Student: The target is a DUF4325 domain-containing protein from Pseudomonadota: MGETMIIVAKDFSRAPAGRFISDGPNSGTRFRDDYLVPALNRGDDVVVQLDGVRAYGSSFLDEAFGGLKRMGYAAADLVKRIKLLSSDPSLVAEIRGYWS

The starting binder is an antibody Fv: VH: EVQLVESGGGLVQPGGSLRLSCAASGFTFSNDFMNWVRQAPGKGLEWVGEILHKANDYTTHYAESVKGRFTISRDDSKNSLYLQMNSLKTEDTAVYYCAREPDPPFRSDSPDYNEEPWGQGTTVTVSS VL: DIVMTQTPLSLSVTPGQPASISCKSSQSLLEELLARFLNWVLQKPGQSPQRLIYEASKRASGVPDRFSGSGSGTDFTLKISRVEAEDVGVYYCMQDLDPDTFGQGTKLEIK

Backbone model:
Amino acid sequence: MGETMIIVAKDFSRAPAGRFISDGPNSGTRFRDDYLVPALNRGDDVVVQLDGVRAYGSSFLDEAFGGLKRMGYAAADLVKRIKLLSSDPSLVAEIRGYWS
Amino acid sequence: EVQLVESGGGLVQPGGSLRLSCAASGFTFSNDFMNWVRQAPGKGLEWVGEILHKANDYTTHYAESVKGRFTISRDDSKNSLYLQMNSLKTEDTAVYYCAREPDPPFRSDSPDYNEEPWGQGTTVTVSS
Amino acid sequence: DIVMTQTPLSLSVTPGQPASISCKSSQSLLEELLARFLNWVLQKPGQSPQRLIYEASKRASGVPDRFSGSGSGTDFTLKISRVEAEDVGVYYCMQDLDPDTFGQGTKLEIK
């Protein structure tokens, strides 16, 4: 049982944007498939540090996080295994809303 | 080889306008954020502003000291960054540098941090 | 607004002796986070700035190992174990977590 820390602004992008890979290199599909899914499939708990990013688009967040539920991850498991670190409570609420 | 070359500096009166350019080569310009940084004579470095890449709709951010007077733009087809400076004040007198900010910093086409180039700068003098 | 405060603002060092420069930020949300965005930049006389240290402690390519960075939270330090004549210039700490801000600079001179 391990833990994976992902600092979005340092490890992925300072301005993630777009839903699909065709939308650009910093899309929600890329973050989900290259960072979240591999950590979850290893059995890790995942800590996502959201601060330091210039902006998050709703399409990015929906595909990165809501896309996990659409792929078949149980919402209860996502809530339990993915810890969101943010100075913005409304961002955390939005992300958790994609799992409802 | 990564290169950044600033141009367009000169002498201008208070209240005037000036447009600076930065020509980039040796990297994938369209993948980077770009910054303007300035240095007043005998003073330290001051961040002026940034412009993000296309995926973020080229969103810009500015230091409070220049907000509303300066506009950053870019043309990815020409590998060029611009700084439009309006309503210039004597306090804007400085050497202006452009600088790249890779996103993310560890991409294969983003060299070591010491290879994040700063140009040689272009001098703006605001004086009556 | 993250304010970066450097001390000392001026430093005069005999060649071969150590030097130490401190940088303090006005706030940090998380100790580990600010360190990941803490840089040291050197501007030698008549030259453009160049990055020496990134992520608080990592040396940029080509930077001699006599330069070292450390720190966490809001307190960071640049050390030069043996100052050489080529090390003269102005040293800036800089954070790029929020929109970039620089410390005031520390001018290093040879005695």

Where do they meet?

Tutor: Every structure and binding effect here is computed, not measured. H: and L: mark the antibody's heavy and light chains, and target residues have no prefix. Numbering is sequential along each chain rather than by an antibody scheme.

The site centres on the helix and loop from A9 to A15. In CDR-H3, H:D103 hydrogen-bonds to S13, N26 and the R14 backbone, while H:P104, H:P105 and H:F106 lie against F12 or K10. In CDR-L1, L:F37 covers A9, K10 and R14. Salt bridges join H:E101 and L:D96 to R14, H:E50 to R54, L:E55 to K10, and L:R36 to D11.

Student: Taking that design as the incumbent, what do H:A55D and H:D103I do?

Tutor: The predicted effect is strongly negative. No reliable binding arrangement emerges, so there are no new contacts to compare. H:A55 only grazes A17, whereas H:D103 makes hydrogen bonds that an isoleucine side chain cannot. That loss is a plausible cause, though the trial does not separate the mutations.

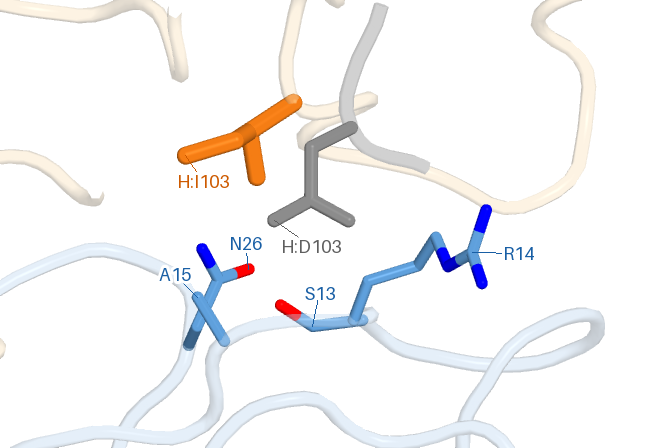
H:D103I, with the old side chain gray, the new one orange, and target residues S13, R14, A15 and N26 blue. Dashes in these pictures mark polar contacts in a single prediction; only those that persist from model to model count as bonds in the text.

Student: What about H:H53F, in CDR-H2?

Tutor: Its predicted effect is negative. The histidine brushes N26, while phenylalanine finds no lasting partner and the antibody shifts. L:L97 gains a backbone hydrogen bond to R54, but H:D103 loses its bond to N26, and packing around K10 thins. Even a peripheral residue may help set the orientation.

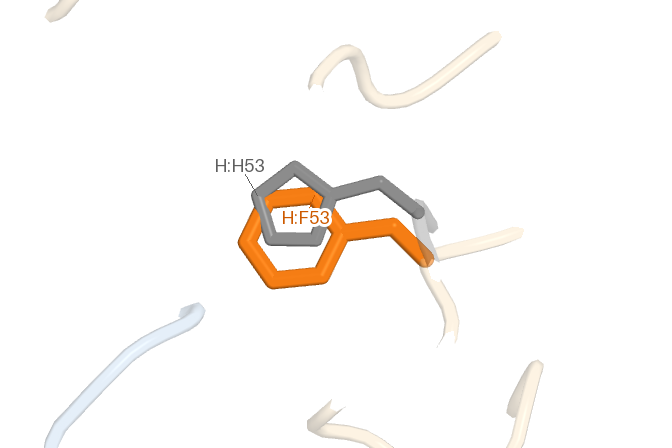
H:H53F, with the old binder superimposed on the new pose and no target residue near enough to draw.

Student: And H:P105V with H:E116F, both in CDR-H3?

Tutor: The predicted effect is positive, and the pair joins the incumbent. Proline rests on K10, but valine nestles among F12, S13, P25 and N26 and forms a backbone-to-backbone hydrogen bond with F12. Proline has no amide hydrogen to donate, so replacing it may enable that bond. H:F106 also reaches P25, although the L:E55 bridge to K10 and the H:D103 bond to N26 disappear. Position H:116 has no steady contact either way, and its share is unknown.

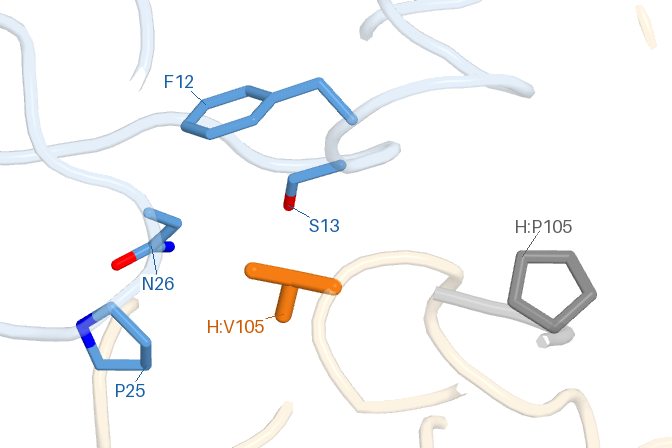
H:P105V beside F12, S13, P25 and N26, with the old binder superimposed on the new pose.

Student: How does H:D103L with L:R36Y compare?

Tutor: It comes out strongly negative in the prediction. Leucine gives up the hydrogen bonds to S13 and the R14 backbone, and nearby H:V105 lets go of F12 and P25. Tyrosine preserves arginine's packing against I7 and K10 but cannot form the D11 salt bridge. Either polar loss could matter.

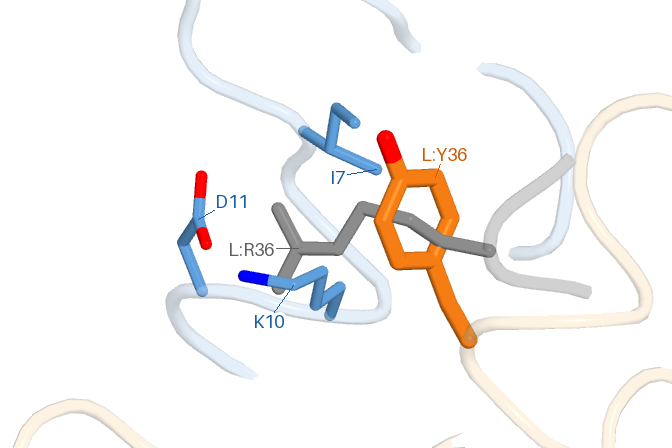
L:R36Y beside I7, K10 and D11.

Student: What happens with L:L34D, in CDR-L1?

Tutor: The predicted effect is roughly neutral, so the incumbent stays. Leucine has no stable contact, whereas aspartate touches M5 and hydrogen-bonds to Q49. The cost of stripping water from a carboxylate may cancel that gain.

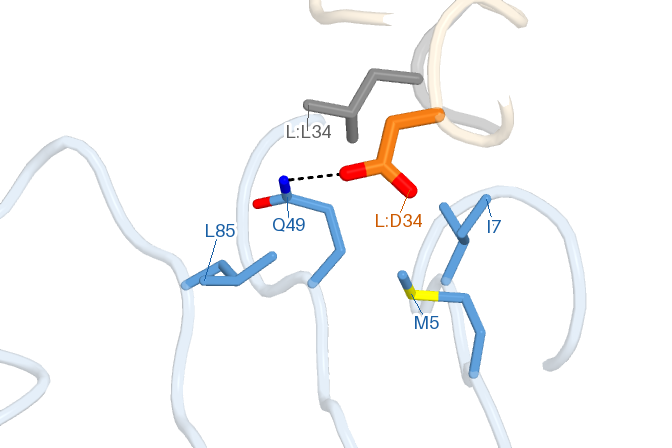
L:L34D near M5, I7, Q49 and L85.

Student: And H:D103R alone?

Tutor: The predicted effect is strongly negative, and the antibody cannot be placed with confidence. A long, positive side chain replaces the short acid that bonds to S13 and the R14 backbone. Both size and charge probably suit this spot poorly, and here no second mutation shares the blame.

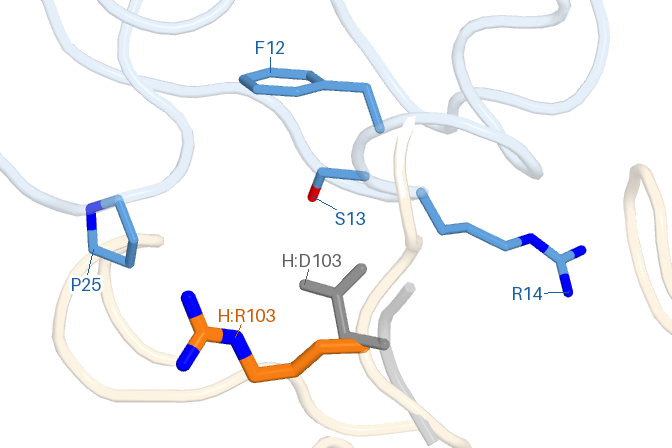
H:D103R near F12, S13, R14 and P25, with the variant superimposed on the earlier design's pose.

Student: Does H:L52I, in CDR-H2, change anything?

Tutor: Yes, its predicted effect is positive, and it is carried forward. Leucine only skims A15, while isoleucine sits against both A15 and R54. The two are isomers, so branching closer to the backbone seems to put the same hydrophobic bulk where the target can use it.

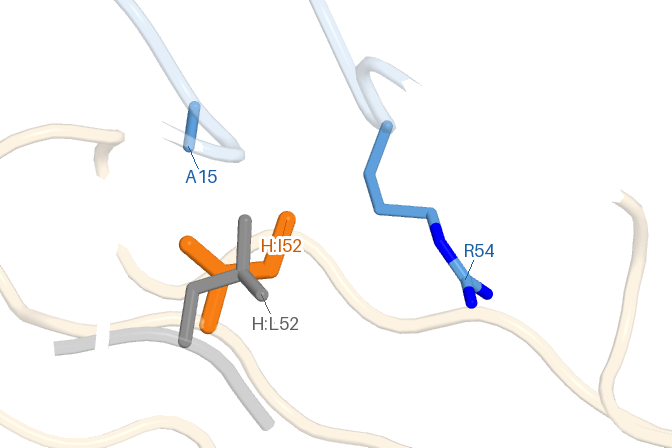
H:L52I beside A15 and R54.

Student: What about H:P104L with L:F37Y?

Tutor: Together they have a strongly negative predicted effect. Leucine keeps proline's contact with K10. Tyrosine meets K10 and R14 but abandons I7, A9 and G52, which phenylalanine covers in the incumbent, and L:D96 loses a backbone hydrogen bond to R54. The hydroxyl may fit that patch badly, or CDR-H3 may miss proline's rigidity.

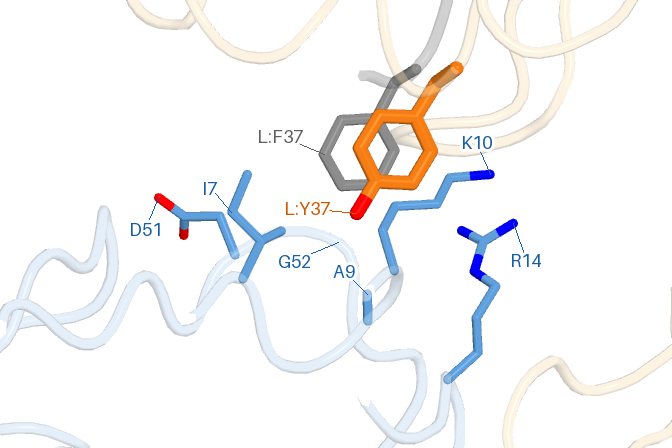
L:F37Y among I7, A9, K10, R14, D51 and G52.

Student: How do L:R36N and L:L97S fare?

Tutor: The prediction is strongly negative. Asparagine still touches I7 but loses K10 and the D11 salt bridge. In CDR-L3, serine trades leucine's packing on D51 for glancing contact with G52 and R54. Both replacements may simply be too short.

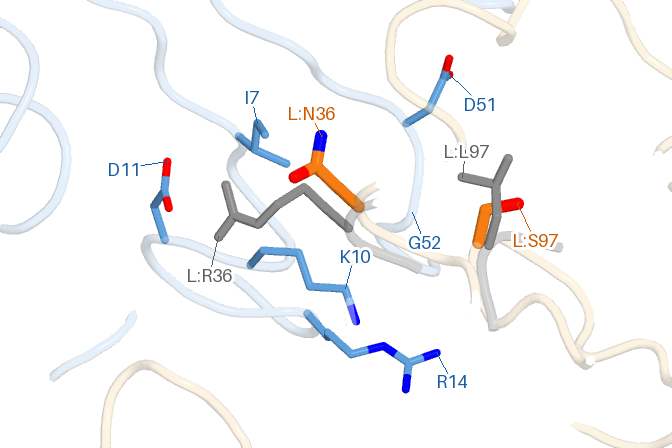
L:R36N and L:L97S with I7, K10, D11, R14, D51 and G52.

Student: And H:D103S with H:F106W?

Tutor: This trial's predicted effect is also strongly negative. Serine can hydrogen-bond, yet it retains none of aspartate's hold on S13 and R14. Tryptophan leaves P25 and only grazes R30, while H:V105 slips from S13 and P25. Polarity alone may be insufficient at H:103, although the larger ring could also disturb the loop.

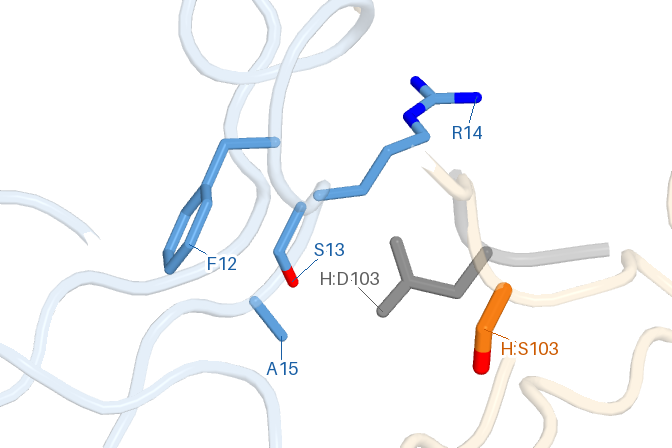
H:D103S beside F12, S13, R14 and A15.

Student: What follows from H:V105H with L:R36D?

Tutor: A large negative effect is predicted. Histidine keeps only a faint touch on F12, losing valine's backbone bond and broad packing. Aspartate forms a salt bridge with K10 in place of arginine's with D11, and the antibody moves. A new charge pair apparently cannot make up for the lost fit.

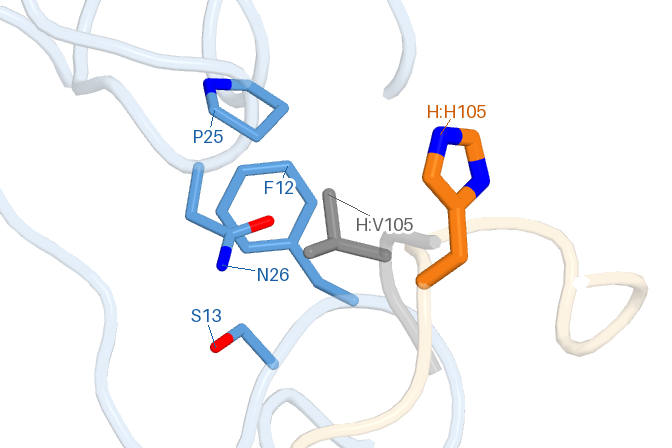
H:V105H beside F12, S13, P25 and N26.

Student: What about H:N56A with L:E32G?

Tutor: The predicted effect is about neutral, and neither is kept. Alanine loses asparagine's hydrogen bond to the A15 backbone and merely brushes A15 and A17. Position L:32 has no persistent contact before or after. The contacts do not explain why losing that bond costs so little.

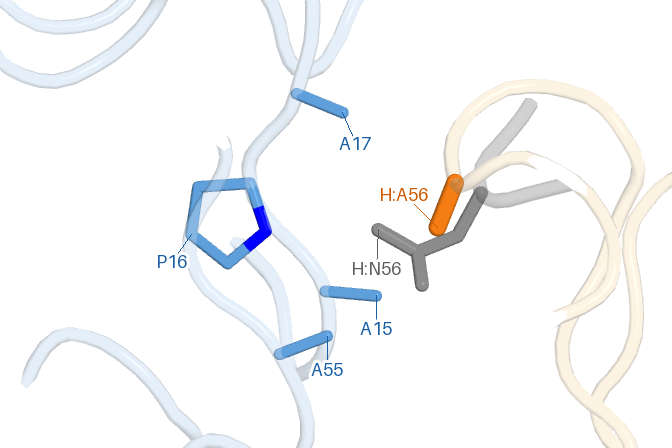
H:N56A near target residues A15, P16, A17 and A55.

Student: And L:F37I with L:D96Y?

Tutor: That pair's predicted effect is strongly negative. Isoleucine loses the ring's whole patch of I7, A9, K10 and G52. Tyrosine keeps a backbone hydrogen bond to R14, but aspartate's salt bridges to K10 and R14 vanish, as does its backbone bond to R54, and the antibody repositions. Lost packing and lost charge pairing probably both contribute.

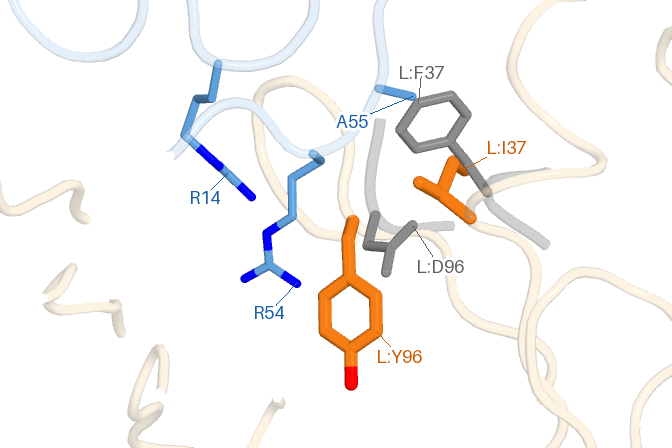
L:F37I and L:D96Y near target residues R14, R54 and A55, with the old binder superimposed on the new pose.

Student: How does H:V105Y do by itself?

Tutor: Its effect is predicted to be strongly negative. Tyrosine retains the backbone bond and packing with F12 but loses S13, P25 and N26. H:D103 also loses the R14 backbone, and new bonds from H:H53 and H:D103 to N26 do not compensate. The F12 bond is therefore not enough, and the position seems to need a compact side chain too.

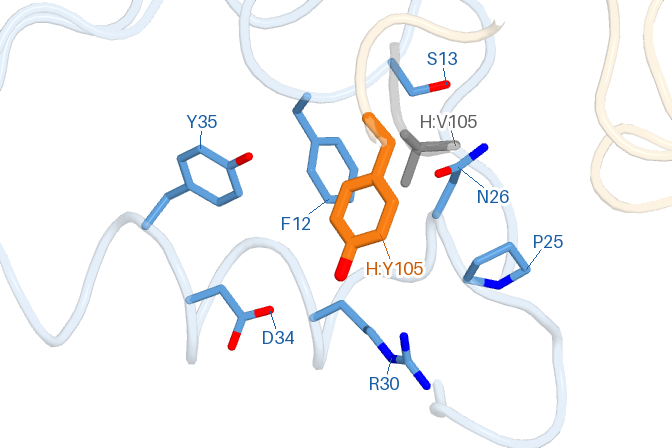
H:V105Y with F12, S13, P25, N26, R30, D34 and Y35.

Student: What do H:A55L and L:E31L do?

Tutor: Their predicted effect is positive, and both enter the incumbent. In CDR-H2, alanine only skims A17 and N26, whereas leucine reaches far enough to lie against P25 and N26. L:L31 lightly touches Q49 and L85, where glutamate has no steady partner. H:N56 also gains A17, and framework residue H:H61 bonds to the R54 backbone. Extra nonpolar packing plausibly helps, but neither mutation can take sole credit.

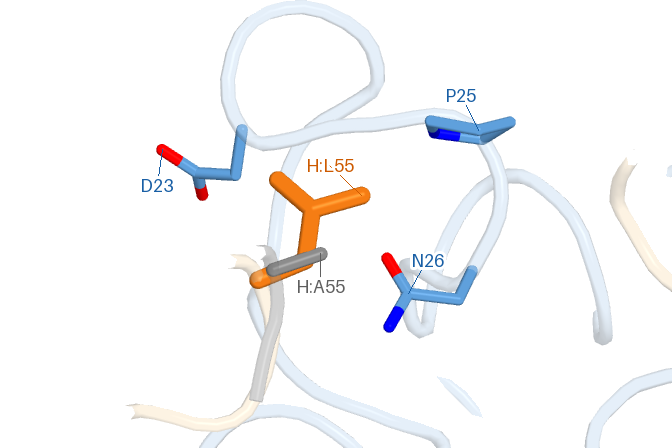
H:A55L beside D23, P25 and N26.

Student: And H:L55Q with L:R36Y?

Tutor: The predicted effect is strongly negative. The antibody shifts, and glutamine ends up by Q49 and D51 instead of P25 and N26. Tyrosine holds none of arginine's contacts with I7, K10 and D11. With the interface rearranged, the damage is hard to assign.

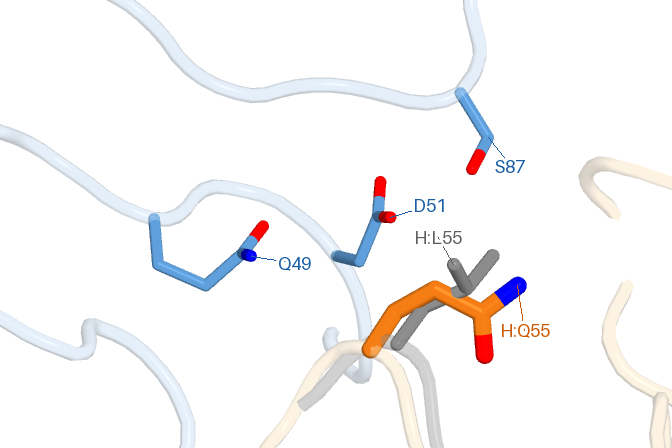
H:L55Q near Q49, D51 and S87, with the old binder superimposed on the new pose.

Student: What about H:E50D with L:D100T?

Tutor: Here the prediction is negative. Both original acids form salt bridges with R54. The shorter H:D50 keeps its bridge but loses the packing, and neutral threonine hardly reaches R54. L:D98 picks up a bridge instead, which suggests that the placement of the acids matters as well as their charge.

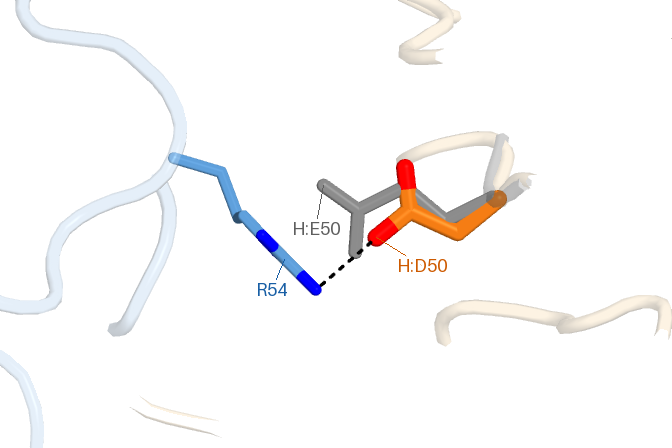
H:E50D beside R54.

Student: And L:F37V with L:D100L?

Tutor: A negative effect is predicted. Valine keeps K10 but loses I7, A9 and G52, while leucine forfeits the R54 salt bridge. H:H61 and L:D98 make new contacts with R54, apparently too little to offset a smaller side chain and a missing charge.

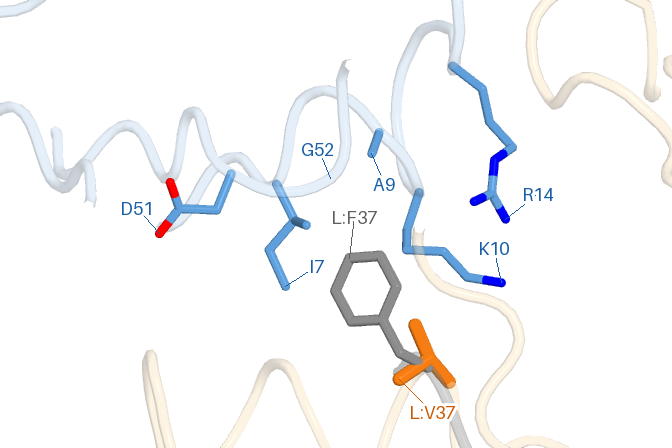
L:F37V among I7, A9, K10, R14, D51 and G52.

Student: Which design comes out best overall?

Tutor: The incumbent carrying H:L52I, H:A55L, H:P105V, H:E116F and L:E31L. Relative to the start, the predicted effect is strongly positive, and the interface is modelled with confidence.

Its sequence is: VH: EVQLVESGGGLVQPGGSLRLSCAASGFTFSNDFMNWVRQAPGKGLEWVGEIIHKLNDYTTHYAESVKGRFTISRDDSKNSLYLQMNSLKTEDTAVYYCAREPDPVFRSDSPDYNEFPWGQGTTVTVSS VL: DIVMTQTPLSLSVTPGQPASISCKSSQSLLLELLARFLNWVLQKPGQSPQRLIYEASKRASGVPDRFSGSGSGTDFTLKISRVEAEDVGVYYCMQDLDPDTFGQGTKLEIK

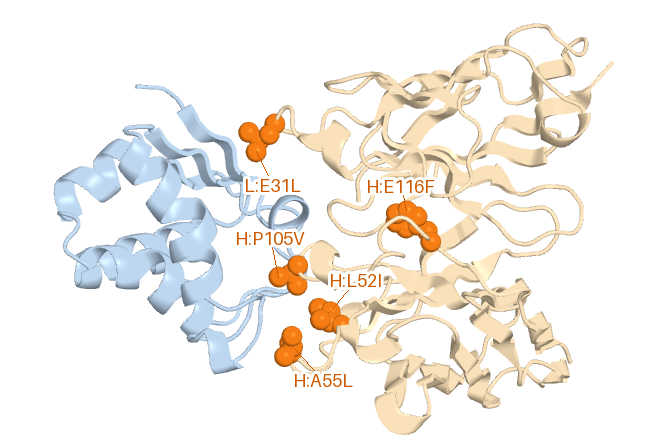
The whole final complex, with the target pale blue, the binder pale orange, and side chains that differ from the start as orange spheres.

Student: So what does this target want from a binder?

Tutor: The predictions favor well-placed acids around its basic residues: L:D96 for K10 and R14, and H:E50 and L:D100 for R54. They also favor aspartate at H:103, bonding to S13 and the R14 backbone, and arginine at L:36, pairing with D11.

Around those polar contacts, they favor closely fitted hydrophobic side chains. That means compact valine at H:105, with its backbone bonded to F12, isoleucine at H:52 against A15 and R54, leucine at H:55 against P25 and N26, and phenylalanine at L:37 over I7, A9, K10 and G52.

They disfavor aromatic rings at H:105, phenylalanine at H:53, shortening or neutralizing those acids, and replacing H:D103, L:R36 or L:F37. Much of this rests on paired mutations, so the clearest predicted preferences come from the single ones: isoleucine over leucine at H:52, histidine over phenylalanine at H:53, aspartate over arginine at H:103, and valine over tyrosine at H:105.